The target is a helix-turn-helix protein with this sequence: MSNFGDRLRELRKLNKITQKQLSIDIHISERGVQSYESNEKKPGLDVLIALSDYFNVSLDYLAGLSDNPKINK

The starting nanobody, numbered sequentially rather than by an antibody scheme: EVQLVESGGGLVQAGGSLRLFCAASGFTFGYLKIAWLRQAPGKRREWVALIASEDNTEYADSVKDRFTISRDNAKNTVSLQMNSLKPEDTAIYFCARKFMSSYNLWGQGTQVTVSS

The two are predicted to dock like this:
């Protein structure tokens, strides 16, 4: 079972980026990153797009609709 | 702290080649989008090349077929192979991490000078 919070944490760890550094890089609070990764909060569209662009992975992957992270053009 | 550091710049004669390297510390490149840009004396910084994946590279028209961007995730580096260099290629070359329509991390740059 892959949900948004688990996939975000996995992506962040794969790139060896701390929650603090991610929050700085995409302009949200560190608490916000923690809340997304723990599934306490769900992201809005703007945060989801920012994460998709930042990690260069598809929205389908982040949403758990696909196991393929590659972005289709 | 996260950093990008360029290396490999120098003086080369026209027609020659150089290979630039961009190393990341504090994070790994992985899937991240990395670009090379350059700034010639008295000119605006211009985009040179972008790597999004092994199969997704893009180049400015002025360097197409002469420059090749590549990524080595085992070494956590991105490189720019520059062949058939011209005096017009003289510039400070920067690597940068792309985020949305901008860049959110920059190296300090490495000087490339191509003599005629």
């Amino acid at each position: 079972m892959s949900n948004f919070g688990d996939r975000l944490r996995e992506l962040r760890k794969l790139n060896k980026i701390t929650q603090k550094q991610l929050s700085i890089d995409i302009h949200i609070s560190e608490r916000g990153v923690q809340s997304y990764e723990s599934n306490e909060k769900k992201p809005g569209l703007d945060v989801l797009i920012a994460l998709s662009d930042y990690f260069n992975v598809s929205l389908d992957y982040l949403a758990g609709l696909s196991d393929n992270p590659k972005i289709n053009k | 702290e996260v950093q990008l550091v360029e290396s490999g710049g120098g003086l080369v004669q026209a027609g020659g080649s150089l290979r630039l390297f961009c190393a990341a510390s504090g994070f790994t490149f992985g899937y991240l989008k990395i670009a090379w840009l350059r700034q010639a004396p008295g000119k605006r910084r211009e985009w040179v090349a972008l790597i999004a994946s092994e199969d997704n590279t893009e180049y400015a028209d002025s360097v197409k077929d002469r420059f090749t961007i590549s990524r080595d995730n085992a070494k956590n580096t991105v490189s720019l192979q520059m062949n058939s260099l011209k005096p017009e290629d003289t510039a400070i070359y920067f690597c940068a991490r792309k985020f949305m329509s901008s860049y959110n991390l920059w190296g300090q740059g490495t000087q490339v000078t191509v003599s005629s």

All structures and binding effects described here were computed, not measured.

The first mutant was Y31→N, in the binder's CDR1 loop, where the tyrosine's backbone hydrogen-bonded to target N56. The edit was predicted to be beneficial, and the mutant became the running best. N31 made the same backbone bond, so the contacts did not explain the gain. A smaller polar side chain may simply have been easier to accommodate.

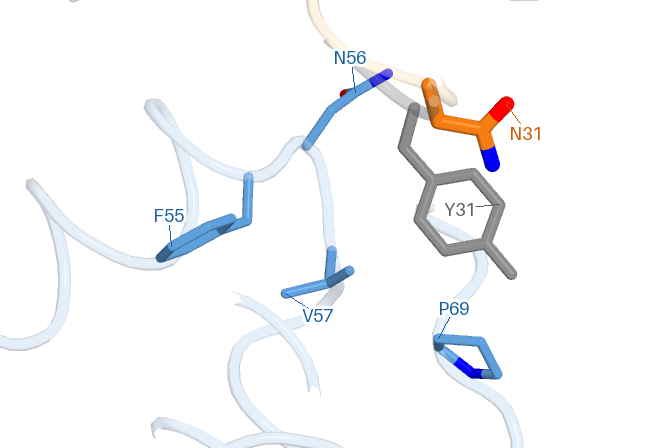
Y31→N, with the old side chain in gray, the new one in orange, and target F55, N56, V57 and P69 in blue. Here and below, any dashes link polar atoms that lie close in one sampled model; the description keeps to bonds found in a majority of the models.

In CDR2, N56→K changed the binder's own N56, which grazed target K73. The model rated this mutant far less likely to bind and could not place it reliably on the target. Bringing a lysine close to another lysine may have caused charge repulsion.

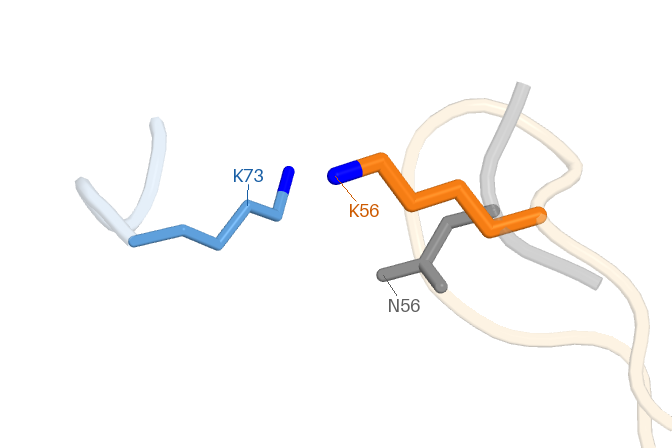
The binder edit N56→K beside target K73.

S102→G removed the side chain of a CDR3 serine that had no lasting contact with the target. This mutant came out ahead in the prediction, and G102 joined N31 in the running best. The glycine made no stable contact either, so any benefit was presumably indirect. Glycine allows backbone angles that other residues resist, which may have helped the loop settle.

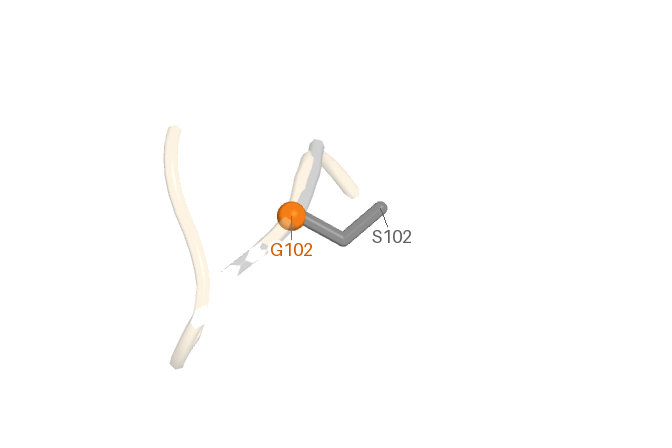
S102→G, with no target residue near enough to be shown.

F29→Y/R97→F altered two loops together. Binder F29 only brushed target N15, while R97 formed a salt bridge with target D25 and lay against target Y54. The pair was predicted to be strongly deleterious, and no dependable complex emerged. Phenylalanine cannot pair with an aspartate's charge, making the lost salt bridge a plausible cause, though the edits were not tested separately.

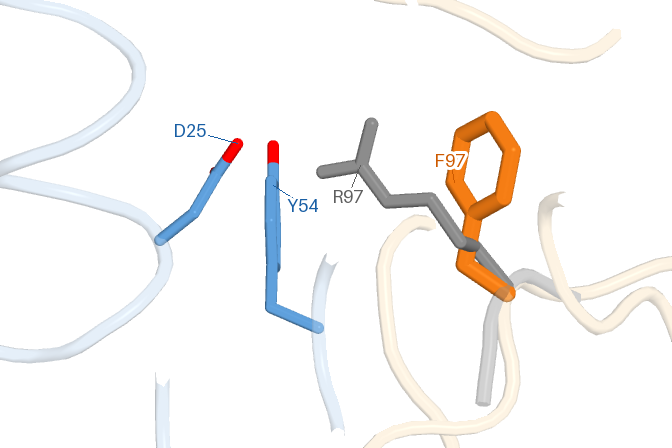
R97→F near target D25 and Y54, overlaid on the earlier design's pose.

F29→I replaced that same CDR1 phenylalanine, with its faint contact to target N15, by a branched aliphatic residue. It fell far behind the running best in the prediction, with no convincing placement on the target. So marginal a contact hardly accounted for that. The ring may instead have supported the shape of CDR1 in this sequence context.

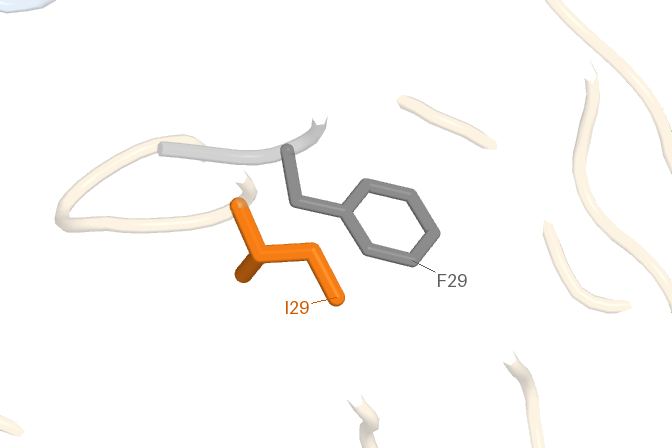
F29→I, with no target residue within drawing distance.

Next came F27→K/F99→M. Binder F27 skimmed target N15, K16 and I17, and F99 sat against a largely hydrophobic patch formed by target I26, A50 and Y54. By the model, the mutant was much less likely to bind, and its position was uncertain. A flexible methionine may have covered the patch less well than a flat ring, or the lysine may have disturbed CDR1.

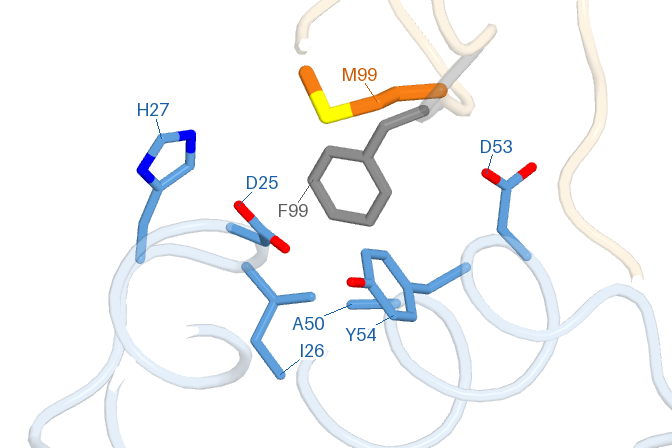
F99→M superimposed on the earlier pose, with target I26, A50 and Y54 among the surrounding residues.

G30→I added a side chain where the binder's glycine had just reached target N15. The predicted effect was neutral, and the edit was not kept. I30 rested against target L14, and the backbones of I30 and binder T28 gained hydrogen bonds to target N15. Those additions may have been offset by the loss of glycine's flexibility; extra contacts did not automatically make a better design.

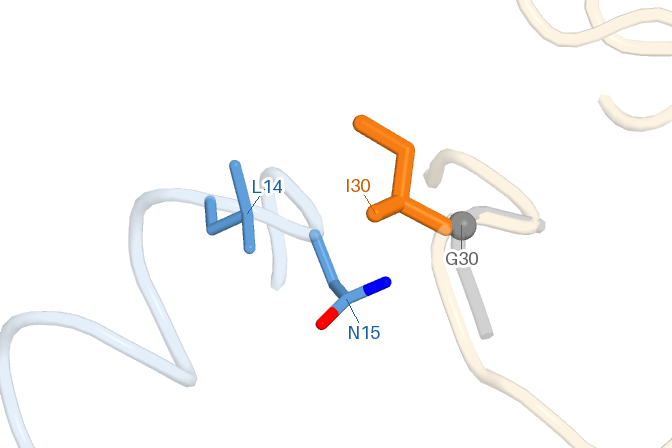
G30→I alongside target L14 and N15.

S101→D put a negative charge at a CDR3 position with no persistent target contact. The mutant came out about level in the prediction, so S101 stayed. The aspartate found no steady partner, and binder M100 lost its packing against target I49, which suggested that this particular contact mattered little.

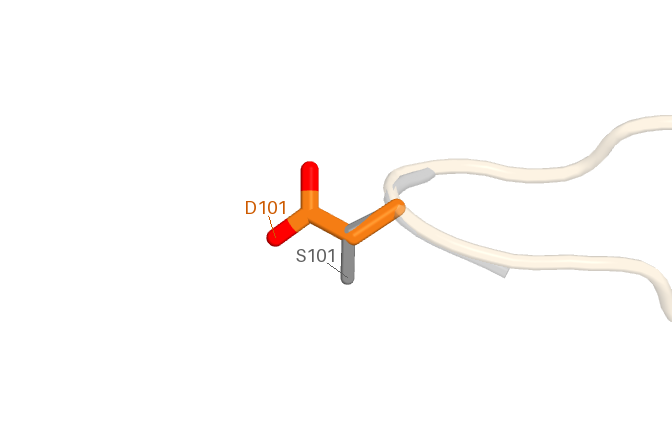
S101→D, with no target residue close enough to appear.

In T28→S/F99→L, both original residues were well engaged. Binder T28 hydrogen-bonded to the backbone of target L14, shared a backbone-to-backbone bond with N15 and leaned on N15 and K16, while binder F99 covered target I26, A50 and Y54. The combination was predicted to be highly deleterious, leaving no trustworthy binding geometry. Each edit kept the general chemistry but trimmed the side chain, so lost packing at either site could have been responsible.

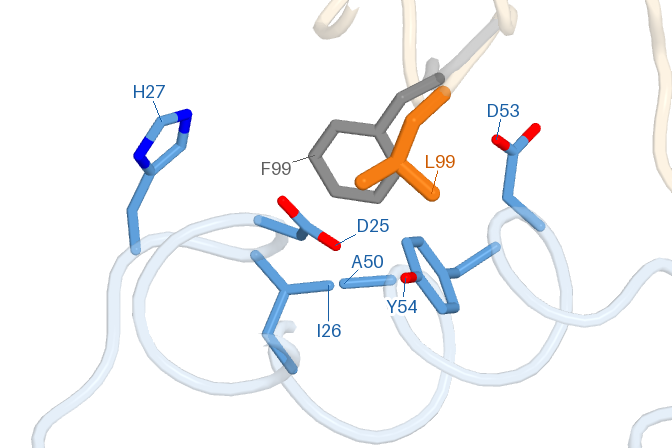
F99→L laid over the earlier pose, facing target I26, A50 and Y54.

T28→L/F29→I changed neighbors in CDR1: the threonine that engaged target L14, N15 and K16, and the phenylalanine at the fringe of N15. The model found this mutant more likely to bind, and both edits entered the running best. L28 gave up the bond to L14 but kept the backbone-to-backbone bond with N15 and the packing on N15 and K16. The backbones of L28 and I29 gained hydrogen bonds to N15, and binder K33 gained one to the backbone of target D53.

F29→I alone had been strongly deleterious in the prediction, so leucine at 28 made the difference when I29 was present. Perhaps the pair let the loop lie differently along the target. Whether I29 itself helped remained open, since L28 was never tried with F29.

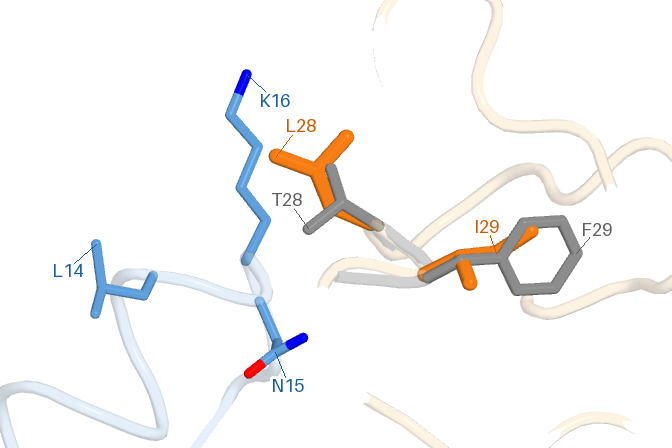
T28→L/F29→I with target L14, N15 and K16.

A52→T/E58→A edited CDR2, where the backbone of A52 hydrogen-bonded to target N56 and E58 had no regular partner on the target. This mutant came out far behind in the prediction, and the model could not settle on a complex. A branched threonine might have crowded the backbone contact, although a contribution from E58→A could not be excluded.

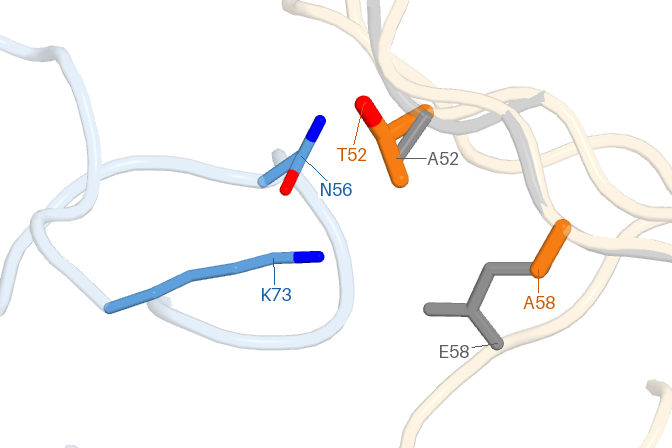
A52→T/E58→A mapped onto the earlier pose, near target N56 and K73.

N104→M replaced a CDR3 asparagine that hydrogen-bonded to the backbone of target D25. Binding became much less likely, by the model, and no reliable arrangement was found. Methionine is longer and lacks the amide that can donate such a bond, so the edit probably removed a useful polar anchor.

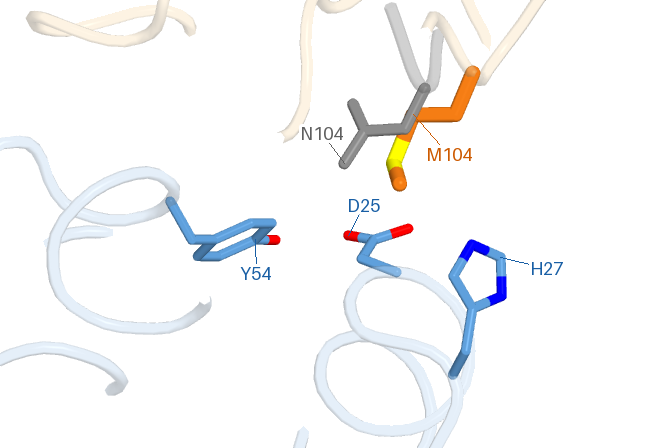
N104→M among target D25, H27 and Y54.

A52→S added only a hydroxyl to the binder alanine whose backbone bonded to target N56. It was predicted to be strongly deleterious. S52 lost that hydrogen bond and scarcely reached N56, and a new bond from binder S53 to the same target residue did not compensate. Together with the threonine mutant, this suggested that position 52 had little tolerance for added bulk or polarity.

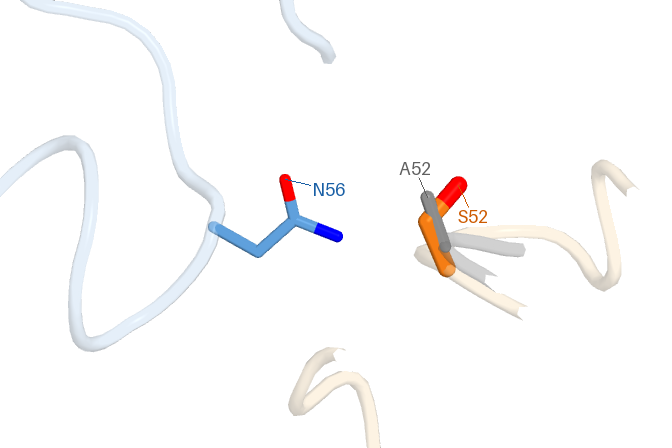
A52→S next to target N56.

L28→T/N31→Y restored two starting residues. Binder L28 had bonded through its backbone to target N15 and pressed against N15 and K16, while the backbone of N31 bonded to target N56. The prediction put the mutant far behind the running best, without a well-defined complex. It recreated the T28 and I29 pairing that had fared badly even with N31 present, so that pairing was probably enough to explain the loss.

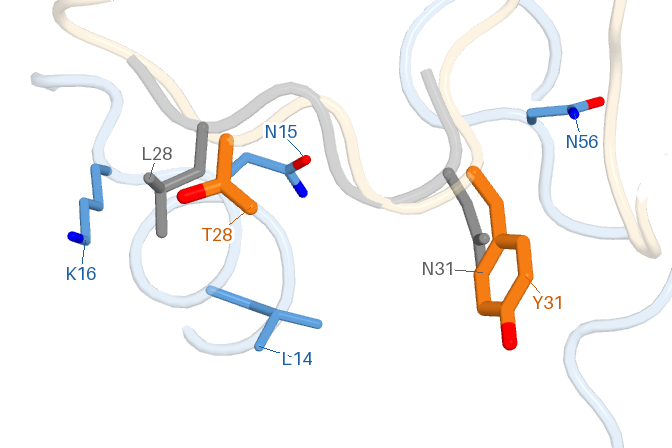
L28→T/N31→Y with target L14, N15, K16 and N56.

With L28→Y/F99→N, an aromatic ring replaced the leucine lying on target N15 and K16, and a small amide replaced the ring on target I26, A50 and Y54. The model judged this mutant far less likely to bind and gave it no credible placement. Asparagine seemed a poor match for a hydrophobic patch, but the bulky tyrosine could also have interfered.

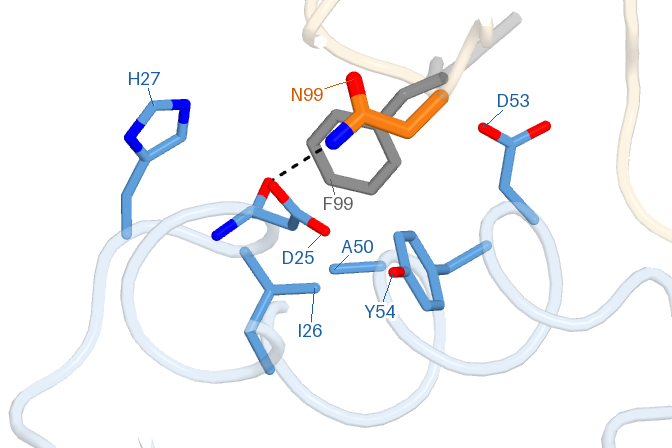
F99→N and nearby target residues, including I26, A50 and Y54.

L32→I/E58→D combined two conservative edits. Binder L32 nestled against target N15 and F55, whereas E58 had no sustained contact. The result was deleterious in the prediction. I32 still touched N15 but no longer F55, and the hydrogen bonds from binder I29 to target N15 and from binder K33 to the target D53 backbone disappeared. Isoleucine branches closer to the backbone than leucine, which may have shifted the loop, though its effect was not isolated.

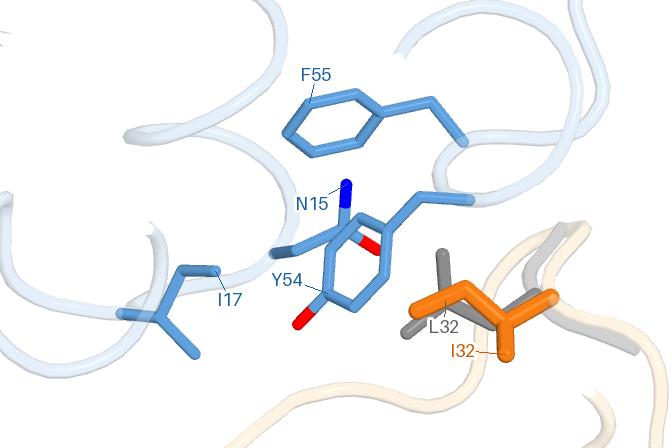
L32→I with target N15, I17, Y54 and F55.

E58→V changed only that CDR2 glutamate, which lacked a stable target partner. It was predicted to be neutral, and the running best kept E58. Valine made no lasting contact either. This tolerance hinted that the earlier paired losses arose mainly at positions 52 and 32, although alanine and aspartate at 58 were never tested alone.

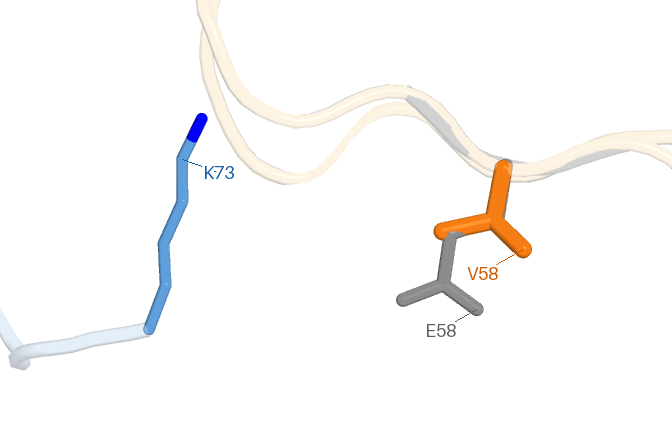
E58→V in the vicinity of target K73.

N31→H/F99→K replaced the asparagine whose backbone bonded to target N56 and the phenylalanine seated on target I26, A50 and Y54. This mutant trailed far behind in the prediction, with its binding mode unresolved. Burying a lysine's charge against a hydrophobic surface is generally costly and was the likelier cause, but the histidine's share was unknown.

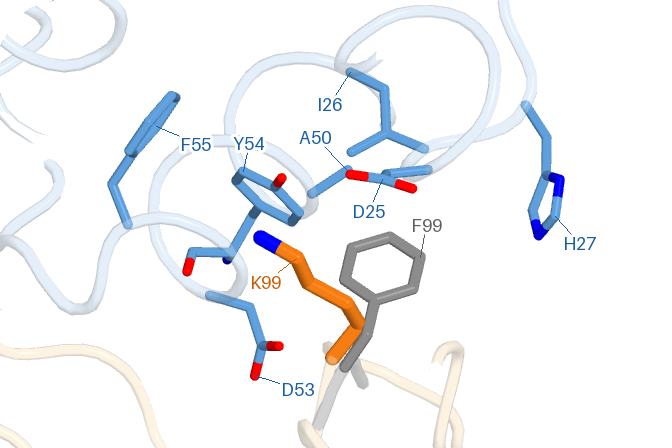
F99→K placed on the earlier pose, near target I26, A50, D53 and Y54.

L28→I/L32→K exchanged two CDR1 leucines, the first in contact with target N15 and K16, the second with target N15 and F55. The edits were predicted to be severely deleterious, and the model offered no firm docking position. Lysine may have suited the surface of F55 poorly, or isoleucine, branched like threonine, may have revived the difficulty seen with T28 beside I29.

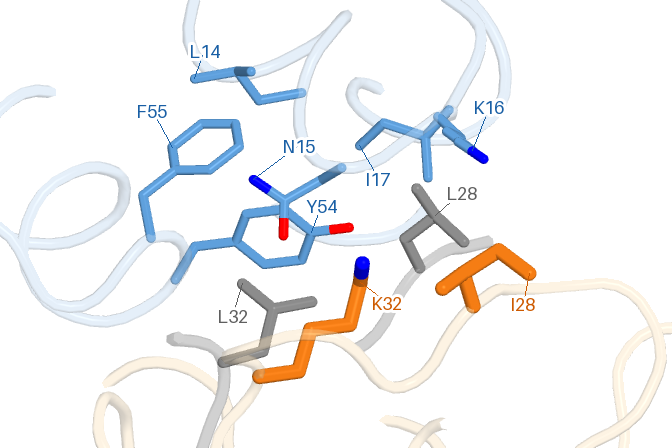
L28→I/L32→K with target residues including N15, K16 and F55.

The best design overall carried T28→L/F29→I/Y31→N/S102→G and was, by the model, far more likely to bind than the starting nanobody, with a confidently predicted interface.

Its sequence: EVQLVESGGGLVQAGGSLRLFCAASGFLIGNLKIAWLRQAPGKRREWVALIASEDNTEYADSVKDRFTISRDNAKNTVSLQMNSLKPEDTAIYFCARKFMSGYNLWGQGTQVTVSS

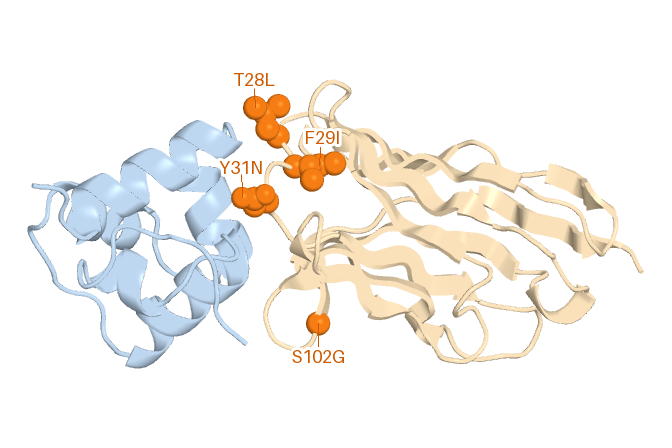
The final complex, with the target in pale blue, the binder in pale orange and the side chains that differ from the start as orange spheres.

Against this target, the predictions favored a binder whose backbone hydrogen-bonded to two target asparagines: N15 through binder positions 28 and 29, and N56 through positions 31 and 52. Side chains still mattered at those sites, probably by positioning the backbone. The preferred set was leucine at 28 alongside isoleucine at 29, asparagine rather than tyrosine at 31, and a small alanine at 52. Away from the contacts, glycine was favored over serine at 102.

For packing, the predictions favored leucine at 32 against target F55 and phenylalanine at 99 against target I26, A50 and Y54, with the caveat that both were only ever replaced alongside another edit. Positive side chains met the target's acids, binder R97 pairing with D25 and binder K33 with D53, while the amide of binder N104 held the D25 backbone. Binder V2 touched target Q21 and binder M100 touched target I49 and D53, but like K33 they were never varied.

The clearest things to avoid, by the model, were lysine at binder 56 near target K73, serine at 52, methionine at 104, and isoleucine at 29 with threonine still at 28. The paired edits also argued against giving up the ring at 99, the charge at 97 or the leucine at 32.